# Nanobody substitutions at an interface with TnpV

The target is the TnpV protein from Bacillaceae.

Target sequence: MVDYTMKEDGNLYPDIVNQNTSPLGTFGKQAMTYLQENNPLKFQEMKLQGNLMEKLQEIDNLAKEKVIMLMKELEEKNPISKTEDTLLKTKHKNQLKMQAEEIVMKEYVLPTIQ

Starting nanobody, numbered sequentially like the target: EVQLQESGGGLVQAGGSLRLSCAASGRTFSIIAMGWFRQAPGKEREFVAEILLRGGFTYYADSVKGRFTISRDNAKNTVYLQMNSLKPEDTAVYYCAAFVSGRIFEPYWGQGTQVTVSS

Predicted complex (target, then binder):
Amino acid sequence: MVDYTMKEDGNLYPDIVNQNTSPLGTFGKQAMTYLQENNPLKFQEMKLQGNLMEKLQEIDNLAKEKVIMLMKELEEKNPISKTEDTLLKTKHKNQLKMQAEEIVMKEYVLPTIQ
Amino acid sequence: EVQLQESGGGLVQAGGSLRLSCAASGRTFSIIAMGWFRQAPGKEREFVAEILLRGGFTYYADSVKGRFTISRDNAKNTVYLQMNSLKPEDTAVYYCAAFVSGRIFEPYWGQGTQVTVSS
């Protein structure tokens, strides 16, 4: 679980012990592409302010956390039948993860960068 | 801007229930998610529950899963937190948060409502 700290400006900042400063993950890359294609002026503004990559990494990290939490909910609402077949369990879990990623991308990530 | 008003806090015995409400007003069309956070004395504010307003998807912190339920009123910009099987460790000030497009790291916060669970 990643905790959040509210700073003096009233904004939430993730308390990530091992914050990733590497290249973006999937959500960050998709957010960057969407921004370039759909709001190029905002993209250039963020580049000029020098905070584009930091903001995209923050989106990437938050989105990953939300997928994890949403997966728990989806698994509860869509339990696999009692089975010992590991392949069926893996396919079911992968299907739910894809659903969770789509929900987070469409309902959380993309609205945030518009 | 967006303004949030929490209500429903109070004193309750362990094992009891409370229902928190958070009404949003102002520029509510931009809200994409609403949620609850809590802060106990001497601790950092922690996530409790969130609802995505478009699809109605919900998710919870592990510590409250199965006991708390977040929901919304379709006719109002109001979310609820139904808290069942309360424990003394649930004692905290509960804050409503509204996440708006373009500002997910800068949510709007309510003033908070105290929940006290006695043993």
């Amino acid at each position: 679980m990643v905790d959040y700290t509210m700073k003096e400006d009233g904004n939430l900042y993730p308390d990530i012990v091992n914050q990733n400063t590497s290249p973006l993950g999937t959500f960050g890359k998709q957010a960057m592409t969407y921004l370039q294609e759909n709001n190029p002026l905002k993209f250039q503004e963020m580049k000029l302010q020098g905070n584009l990559m930091e903001k995209l990494q923050e989106i990437d990290n938050l989105a990953k956390e939300k997928v994890i939490m949403l997966m728990k909910e989806l698994e509860e609402k869509n339990p696999i039948s009692k089975t010992e077949d590991t392949l069926l369990k893996t396919k079911h879990k992968n299907q739910l993860k894809m659903q969770a990623e789509e929900i987070v991308m469409k309902e959380y990530v993309l609205p945030t960068i518009q | 801007e967006v303004q949030l008003q929490e209500s429903g806090g109070g004193l309750v015995q362990a094992g009891g229930s409370l229902r928190l409400s958070c009404a949003a007003s102002g520029r509510t069309f931009s809200i994409i998610a609403m949620g609850w956070f809590r802060q106990a004395p001497g601790k950092e504010r922690e996530f409790v529950a969130e609802i995505l307003l478009r699809g109605g998807f919900t998710y919870y912190a592990d510590s409250v899963k199965g006991r708390f339920t977040i929901s919304r009123d379709n006719a109002k910009n109001t979310v609820y937190l139904q808290m069942n099987s309360l424990k003394p460790e649930d004692t905290a000030v509960y804050y409503c948060a509204a996440f708006v497009s373009g500002r997910i790291f800068e949510p709007y916060w309510g003033q908070g409502t105290q929940v006290t669970v006695s043993s």

All structures and effects described here were computed, and none was measured experimentally.

## Tyr59Arg

Tyr59Arg was expected to hurt considerably. In the parent, this CDR2 tyrosine lay against the target's Lys66, Met69 and Leu70, whereas the mutant could not be placed reliably on the target. Arginine probably suited the patch poorly because it removed a flat ring and brought positive charge near a lysine.

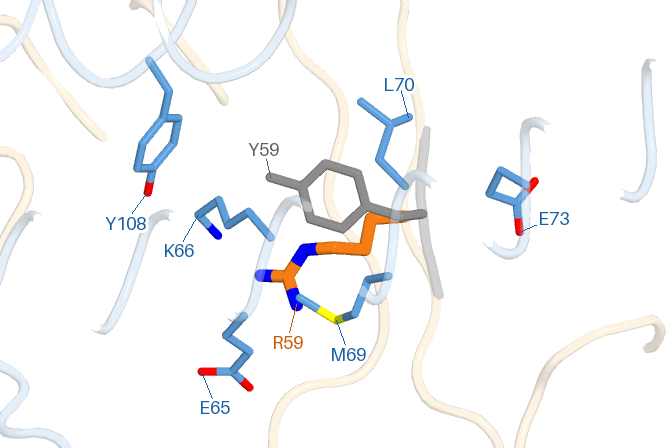
Tyr59Arg is overlaid on the parent's pose near target Lys66, Met69 and Leu70, with the old side chain gray, the new one orange and target residues blue. The close-ups each come from a single predicted structure, whose polar contacts are dashed; some don't hold up in repeat predictions, and the text doesn't count them.

## Glu50Ala

The prediction for Glu50Ala was that it would hurt badly. Glu50 in CDR2 had formed a salt bridge with the target's Lys66, which a methyl group cannot do. No dependable complex emerged, suggesting that this charge pair helped locate the nanobody.

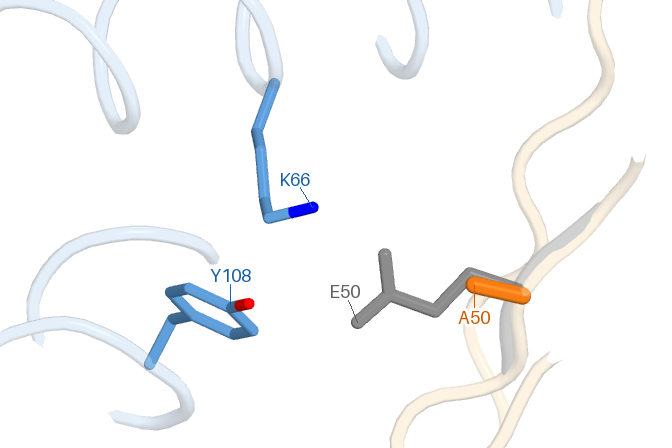
Glu50Ala is overlaid on the parent's pose beside target Lys66 and Tyr108.

## Gly102Asp

Gly102Asp, in CDR3, was expected to hurt. The glycine had made a backbone hydrogen bond with the backbone of target Thr112, and the mutant's placement was uncertain. Aspartate retains the bonding atoms, so the likelier difficulty was added bulk or reduced flexibility where the chains met closely.

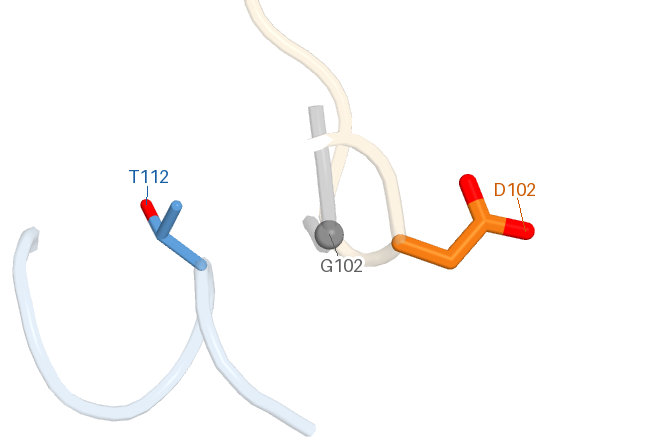
Gly102Asp is shown beside target Thr112.

## Pro107Thr

Replacing the nanobody's Pro107 with threonine was also predicted to hurt. This CDR3 residue had no consistent contact with the target, yet the mutant lacked a reliable pose. The contacts did not explain the result, although proline may have restrained the loop.

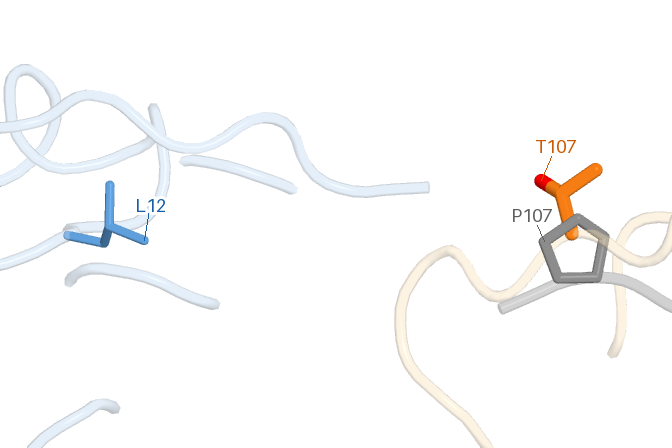
Pro107Thr is shown with target Leu12.

## Arg54Leu

Arg54Leu was expected to hurt a great deal. The CDR2 arginine had rested against target Glu107, and with leucine the model found no convincing arrangement. Although the parent showed no salt bridge here, a long, positive side chain plausibly suited an acidic neighbor better than a short hydrocarbon did.

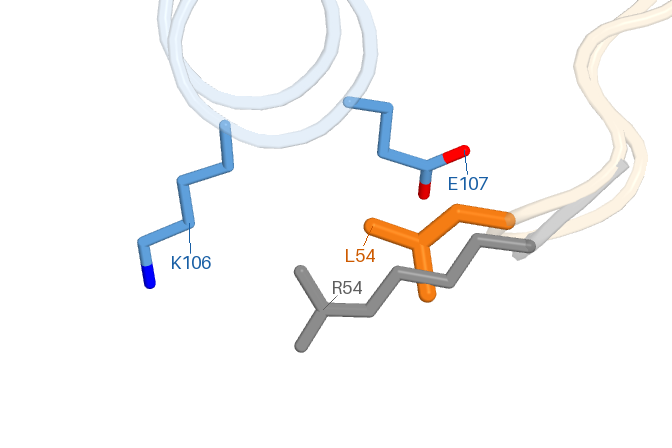
Arg54Leu is overlaid on the parent's pose near target Lys106 and Glu107.

## Phe99Gly

For Phe99Gly, the expectation was that it would hurt severely. Phe99 in CDR3 had only grazed target Tyr108, too little to explain why the mutant could not be docked with confidence. The ring may have supported the loop from within, and glycine would both remove that support and loosen the backbone.

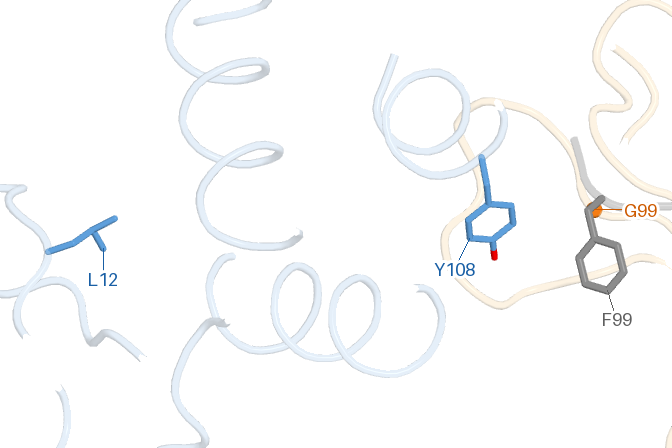
Phe99Gly is shown with target Leu12 and Tyr108.

## Leu52Glu and Ile104Leu

Together, Leu52Glu and Ile104Leu were expected to hurt greatly. Leu52 in CDR2 had touched target Tyr108, while Ile104 in CDR3 had met target Ile59, Tyr108 and Thr112. The mutant had no trustworthy pose. Placing a charge against the aromatic ring could have been costly, as could shifting the branch point at 104, but the effects could not be separated.

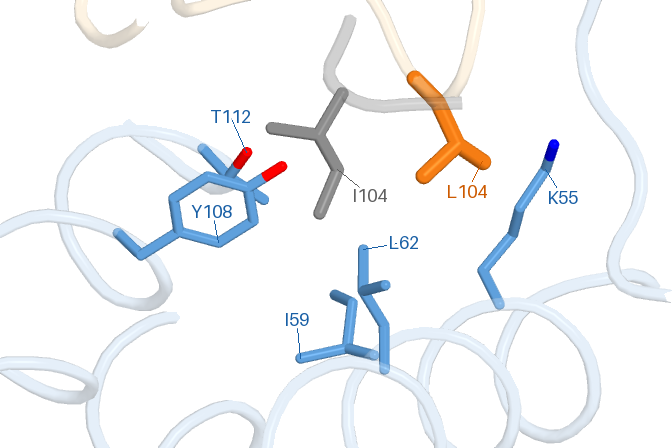
Ile104Leu is overlaid on the parent's pose among target Ile59, Leu62, Tyr108 and Thr112.

## Arg54Lys and Gly102Asn

The combination of Arg54Lys and Gly102Asn was predicted to hurt. Without a reliable complex, neither the contact of residue 54 with target Glu107 nor the bond from residue 102 to target Thr112 could be confirmed. Lysine kept the positive charge, while asparagine, like aspartate, added bulk in place of glycine. Either could have been responsible.

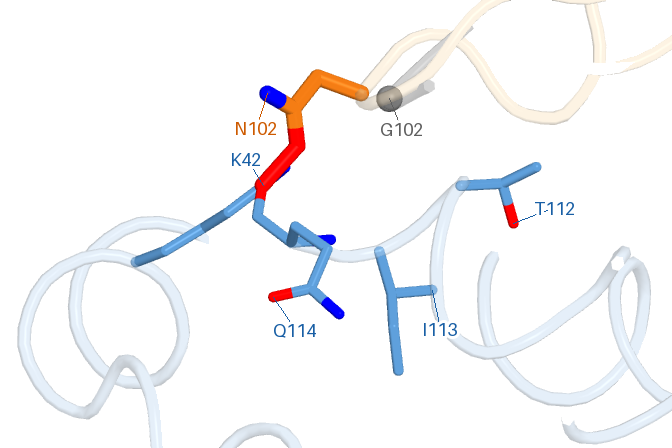
Gly102Asn is shown near target Thr112, Ile113 and Gln114.

## Leu52Met and Phe105Tyr

Leu52Met with Phe105Tyr was expected to hurt substantially. The parent had placed Leu52 on target Tyr108 and the CDR3 residue Phe105 on target Glu58, Ile59 and Leu62. Both substitutions were chemically modest, yet the mutant's position was unresolved. A more flexible chain at 52 or an extra hydroxyl at 105 may have disturbed a close fit.

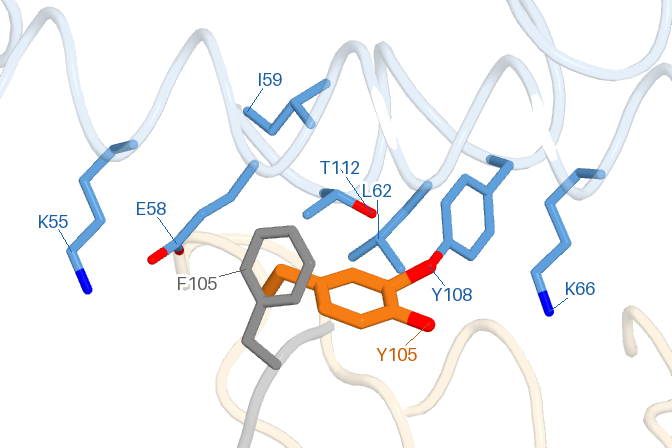
Phe105Tyr is shown beside target Glu58, Ile59 and Leu62.

## Ala33Val

A large effect was predicted for Ala33Val, which was expected to hurt. Ala33 in CDR1 had sat against target Tyr108, and the valine mutant gave no credible pose. Since both residues are nonpolar, crowding by the branched side chain was a reasonable explanation.

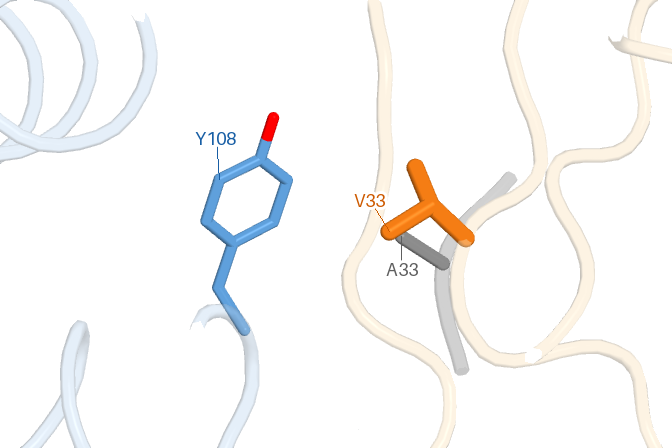
Ala33Val is shown next to target Tyr108.

## Ile32Val

Ile32Val was expected to help. The CDR1 isoleucine had touched target Tyr108 and Pro111, and valine kept only Pro111. Elsewhere, the nanobody's Phe99 now packed against Tyr108, and its Ile104 gained a hydrogen bond between its backbone and that of target Thr112. Trimming the side chain may have let CDR3 settle closer. This mutant became the parent.

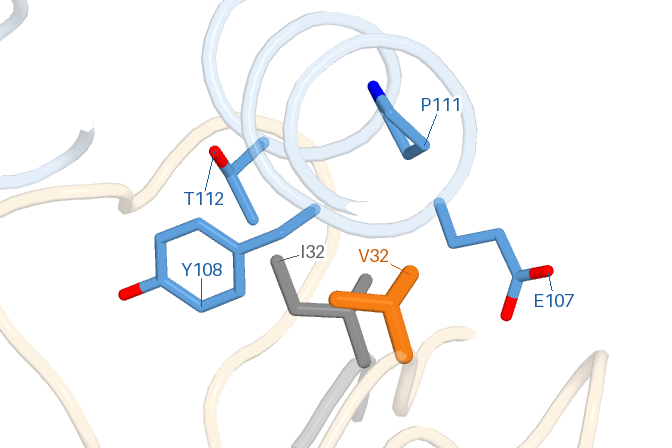
Ile32Val is shown with target Tyr108, Pro111 and Thr112.

## Phe57Trp and Ile104Phe

Introduced together, Phe57Trp and Ile104Phe were predicted to help. In CDR2, tryptophan kept the contacts with target Leu70 and Ile103 and exchanged Glu107 for Leu74, giving the larger ring a hydrophobic setting.

At 104, phenylalanine retained target Ile59 and Ile113 and the backbone bond to Thr112. It gave up packing with Leu62, Tyr108 and Thr112 but reached Lys42 and Met46. The nanobody's Phe105 gained contacts with target Leu62 and Tyr108. Both larger rings plausibly covered nonpolar surface better, though this mutant could not apportion the credit. Both were carried into the new parent.

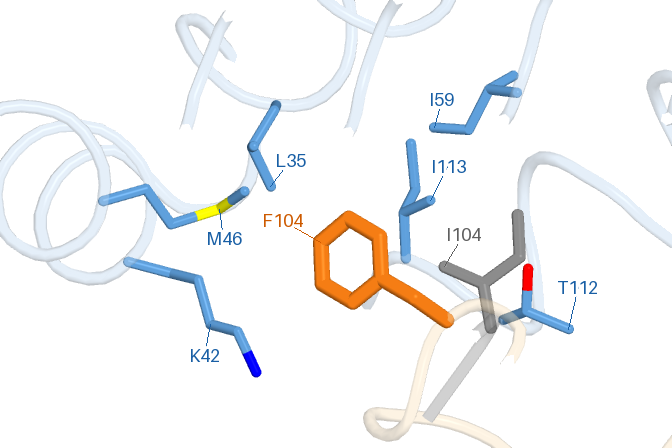
Ile104Phe is shown near target Lys42, Met46, Ile59 and Ile113, with the old nanobody overlaid on the new pose.

## Tyr59Gln

Tyr59Gln was expected to hurt markedly. Glutamine still touched target Met69 but lost Lys66 and Leu70. Because a neutral replacement fared poorly, as arginine had, the tyrosine's broad ring seemed to matter beyond any question of charge.

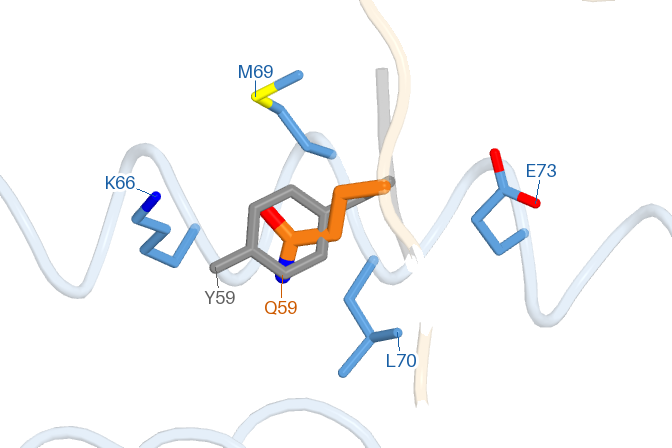
Tyr59Gln is shown with target Lys66, Met69 and Leu70.

## Phe104Leu

The model indicated that Phe104Leu would hurt. Leucine kept target Met46 and Ile113 and the backbone bond to Thr112, but no longer reached Lys42 or Ile59. A new backbone bond between the nanobody's Gly102 and target Pro111 did not compensate. Hydrophobicity alone was apparently not enough, and the ring's reach seemed to count.

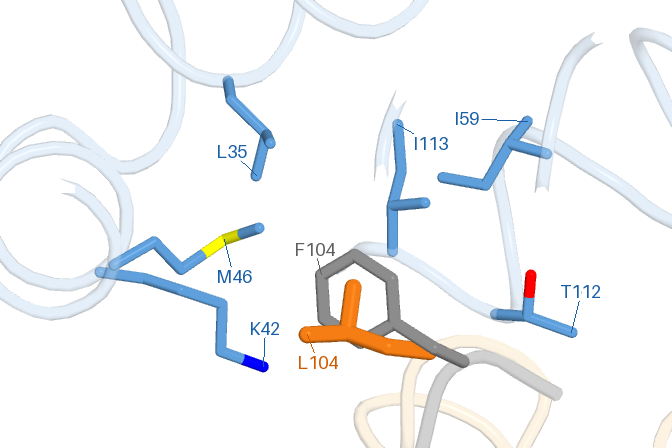
Phe104Leu is shown among target Lys42, Met46, Ile59 and Ile113.

## Ala33Tyr and Leu52Arg

Ala33Tyr combined with Leu52Arg was expected to hurt heavily. Both original residues had rested on target Tyr108, and the mutant could not be positioned with confidence. Crowding would agree with the earlier valine result at 33, but the bulk and charge added at 52 could also have contributed.

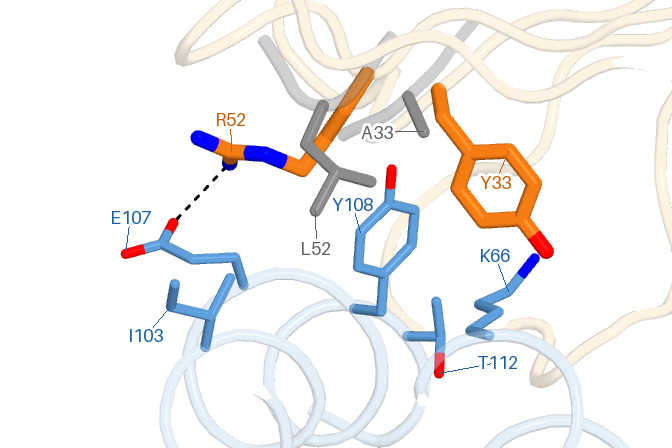
Ala33Tyr and Leu52Arg are shown near target Lys66, Glu107 and Tyr108.

## Leu52Asn and Phe104Asn

Leu52Asn and Phe104Asn were jointly predicted to hurt by a wide margin. Leu52 had met target Tyr108, and Phe104 had spanned target Lys42, Met46, Ile59 and Ile113. No reliable pose remained. Small polar amides were probably poor partners for these largely nonpolar surfaces, although their separate costs were unknown.

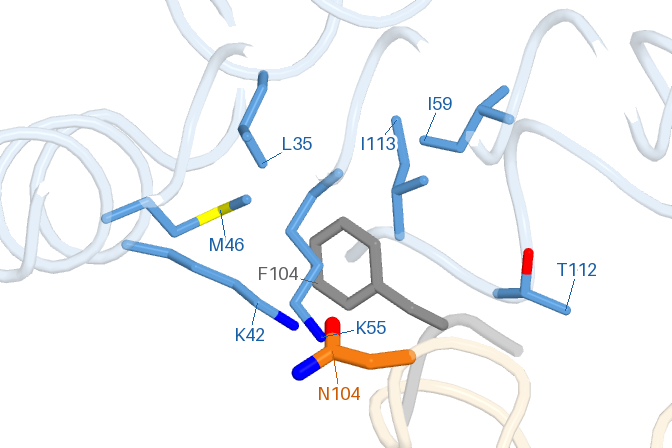
Phe104Asn is shown among target Lys42, Met46, Ile59 and Ile113.

## Val32His and Phe104Leu

The mutant carrying Val32His and Phe104Leu was expected to hurt binding. Histidine kept target Pro111, added Tyr108 and Thr112, and hydrogen-bonded to Thr112. Leu104 packed against target Met46, Thr112 and Ile113 but lost Lys42, Ile59 and the backbone bond. The nanobody's Ser101 gained a hydrogen bond to the backbone of target Pro111, while its Ala33 left Tyr108.

Phe104Leu had already been unfavorable alone, so histidine could not be blamed. Its added contacts simply did not rescue the pair.

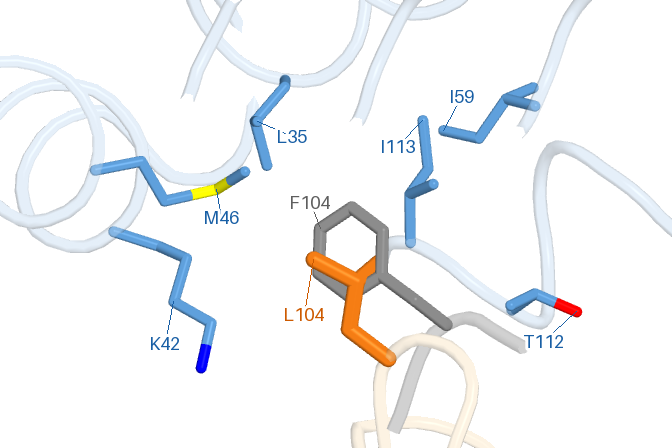
Phe104Leu is shown in the double mutant near target Met46, Thr112 and Ile113.

## Phe105Val

Phe105Val was expected to help. Valine kept target Ile59 and Leu62, lost Tyr108, added Pro14 and Glu58, and made a backbone hydrogen bond to Tyr4. The nanobody's framework also engaged the target's N-terminal region: Phe37 packed against Tyr4, and Glu44 hydrogen-bonded to Thr5, although it came close to the like-charged Asp15.

Meanwhile, the nanobody's Ala33 and Leu52 lost target Tyr108, and its Phe104 lost target Ile59. Removing the ring at 105 may have made room for the target's N-terminal strands, outweighing those losses. The substitution was kept.

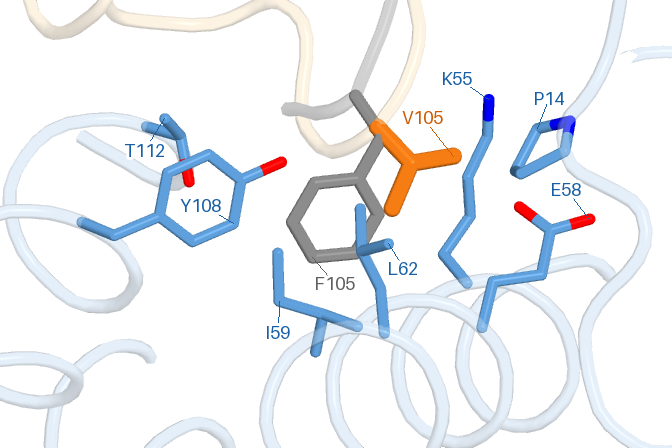
Phe105Val is shown with target Pro14, Glu58, Ile59 and Leu62.

## The resulting nanobody

The best design carried Ile32Val, Phe57Trp, Ile104Phe and Phe105Val. It was predicted to be far better than the starting nanobody, and its interface was modelled with confidence.

Final sequence: EVQLQESGGGLVQAGGSLRLSCAASGRTFSIVAMGWFRQAPGKEREFVAEILLRGGWTYYADSVKGRFTISRDNAKNTVYLQMNSLKPEDTAVYYCAAFVSGRFVEPYWGQGTQVTVSS

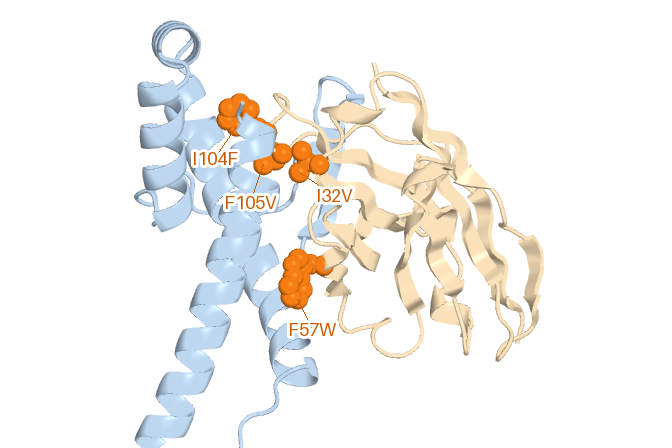
The whole final complex is shown with the target pale blue, the nanobody pale orange and the side chains that differ from the start as orange spheres.

## What TnpV wants from a binder

Along the target's helical surface, the predictions favored aromatic packing flanked by complementary charges. The nanobody's Tyr59 covered target Lys66, Met69 and Leu70, and its Trp57, tested only alongside Phe104, covered Leu70, Leu74 and Ile103. An acid at 50 paired with target Lys66, and arginine at 54 lay against target Glu107. The framework's Asp62 and Lys65, never varied, formed salt bridges with target Lys72 and with Glu73 and Glu76, respectively.

In CDR3, the models favored glycine at 102 for backbone bonding to target Thr112, and phenylalanine at 104, which finally lay against target Met46, Lys55 and Ile113. A compact hydrophobic residue was preferred at 105, where valine accompanied packing of the nanobody's Phe37, Phe99, Pro107 and Trp109 around target Tyr4. In CDR1, small side chains were favored, with valine at 32 and alanine at 33.

The predictions argued against enlarging nanobody residues 33 or 102, removing the rings at 59, 99 or 104, neutralizing Glu50 or Arg54, and replacing Pro107. Keeping Leu52 was the cautious choice, though it was only ever changed alongside another residue and had lost its target contact by the end.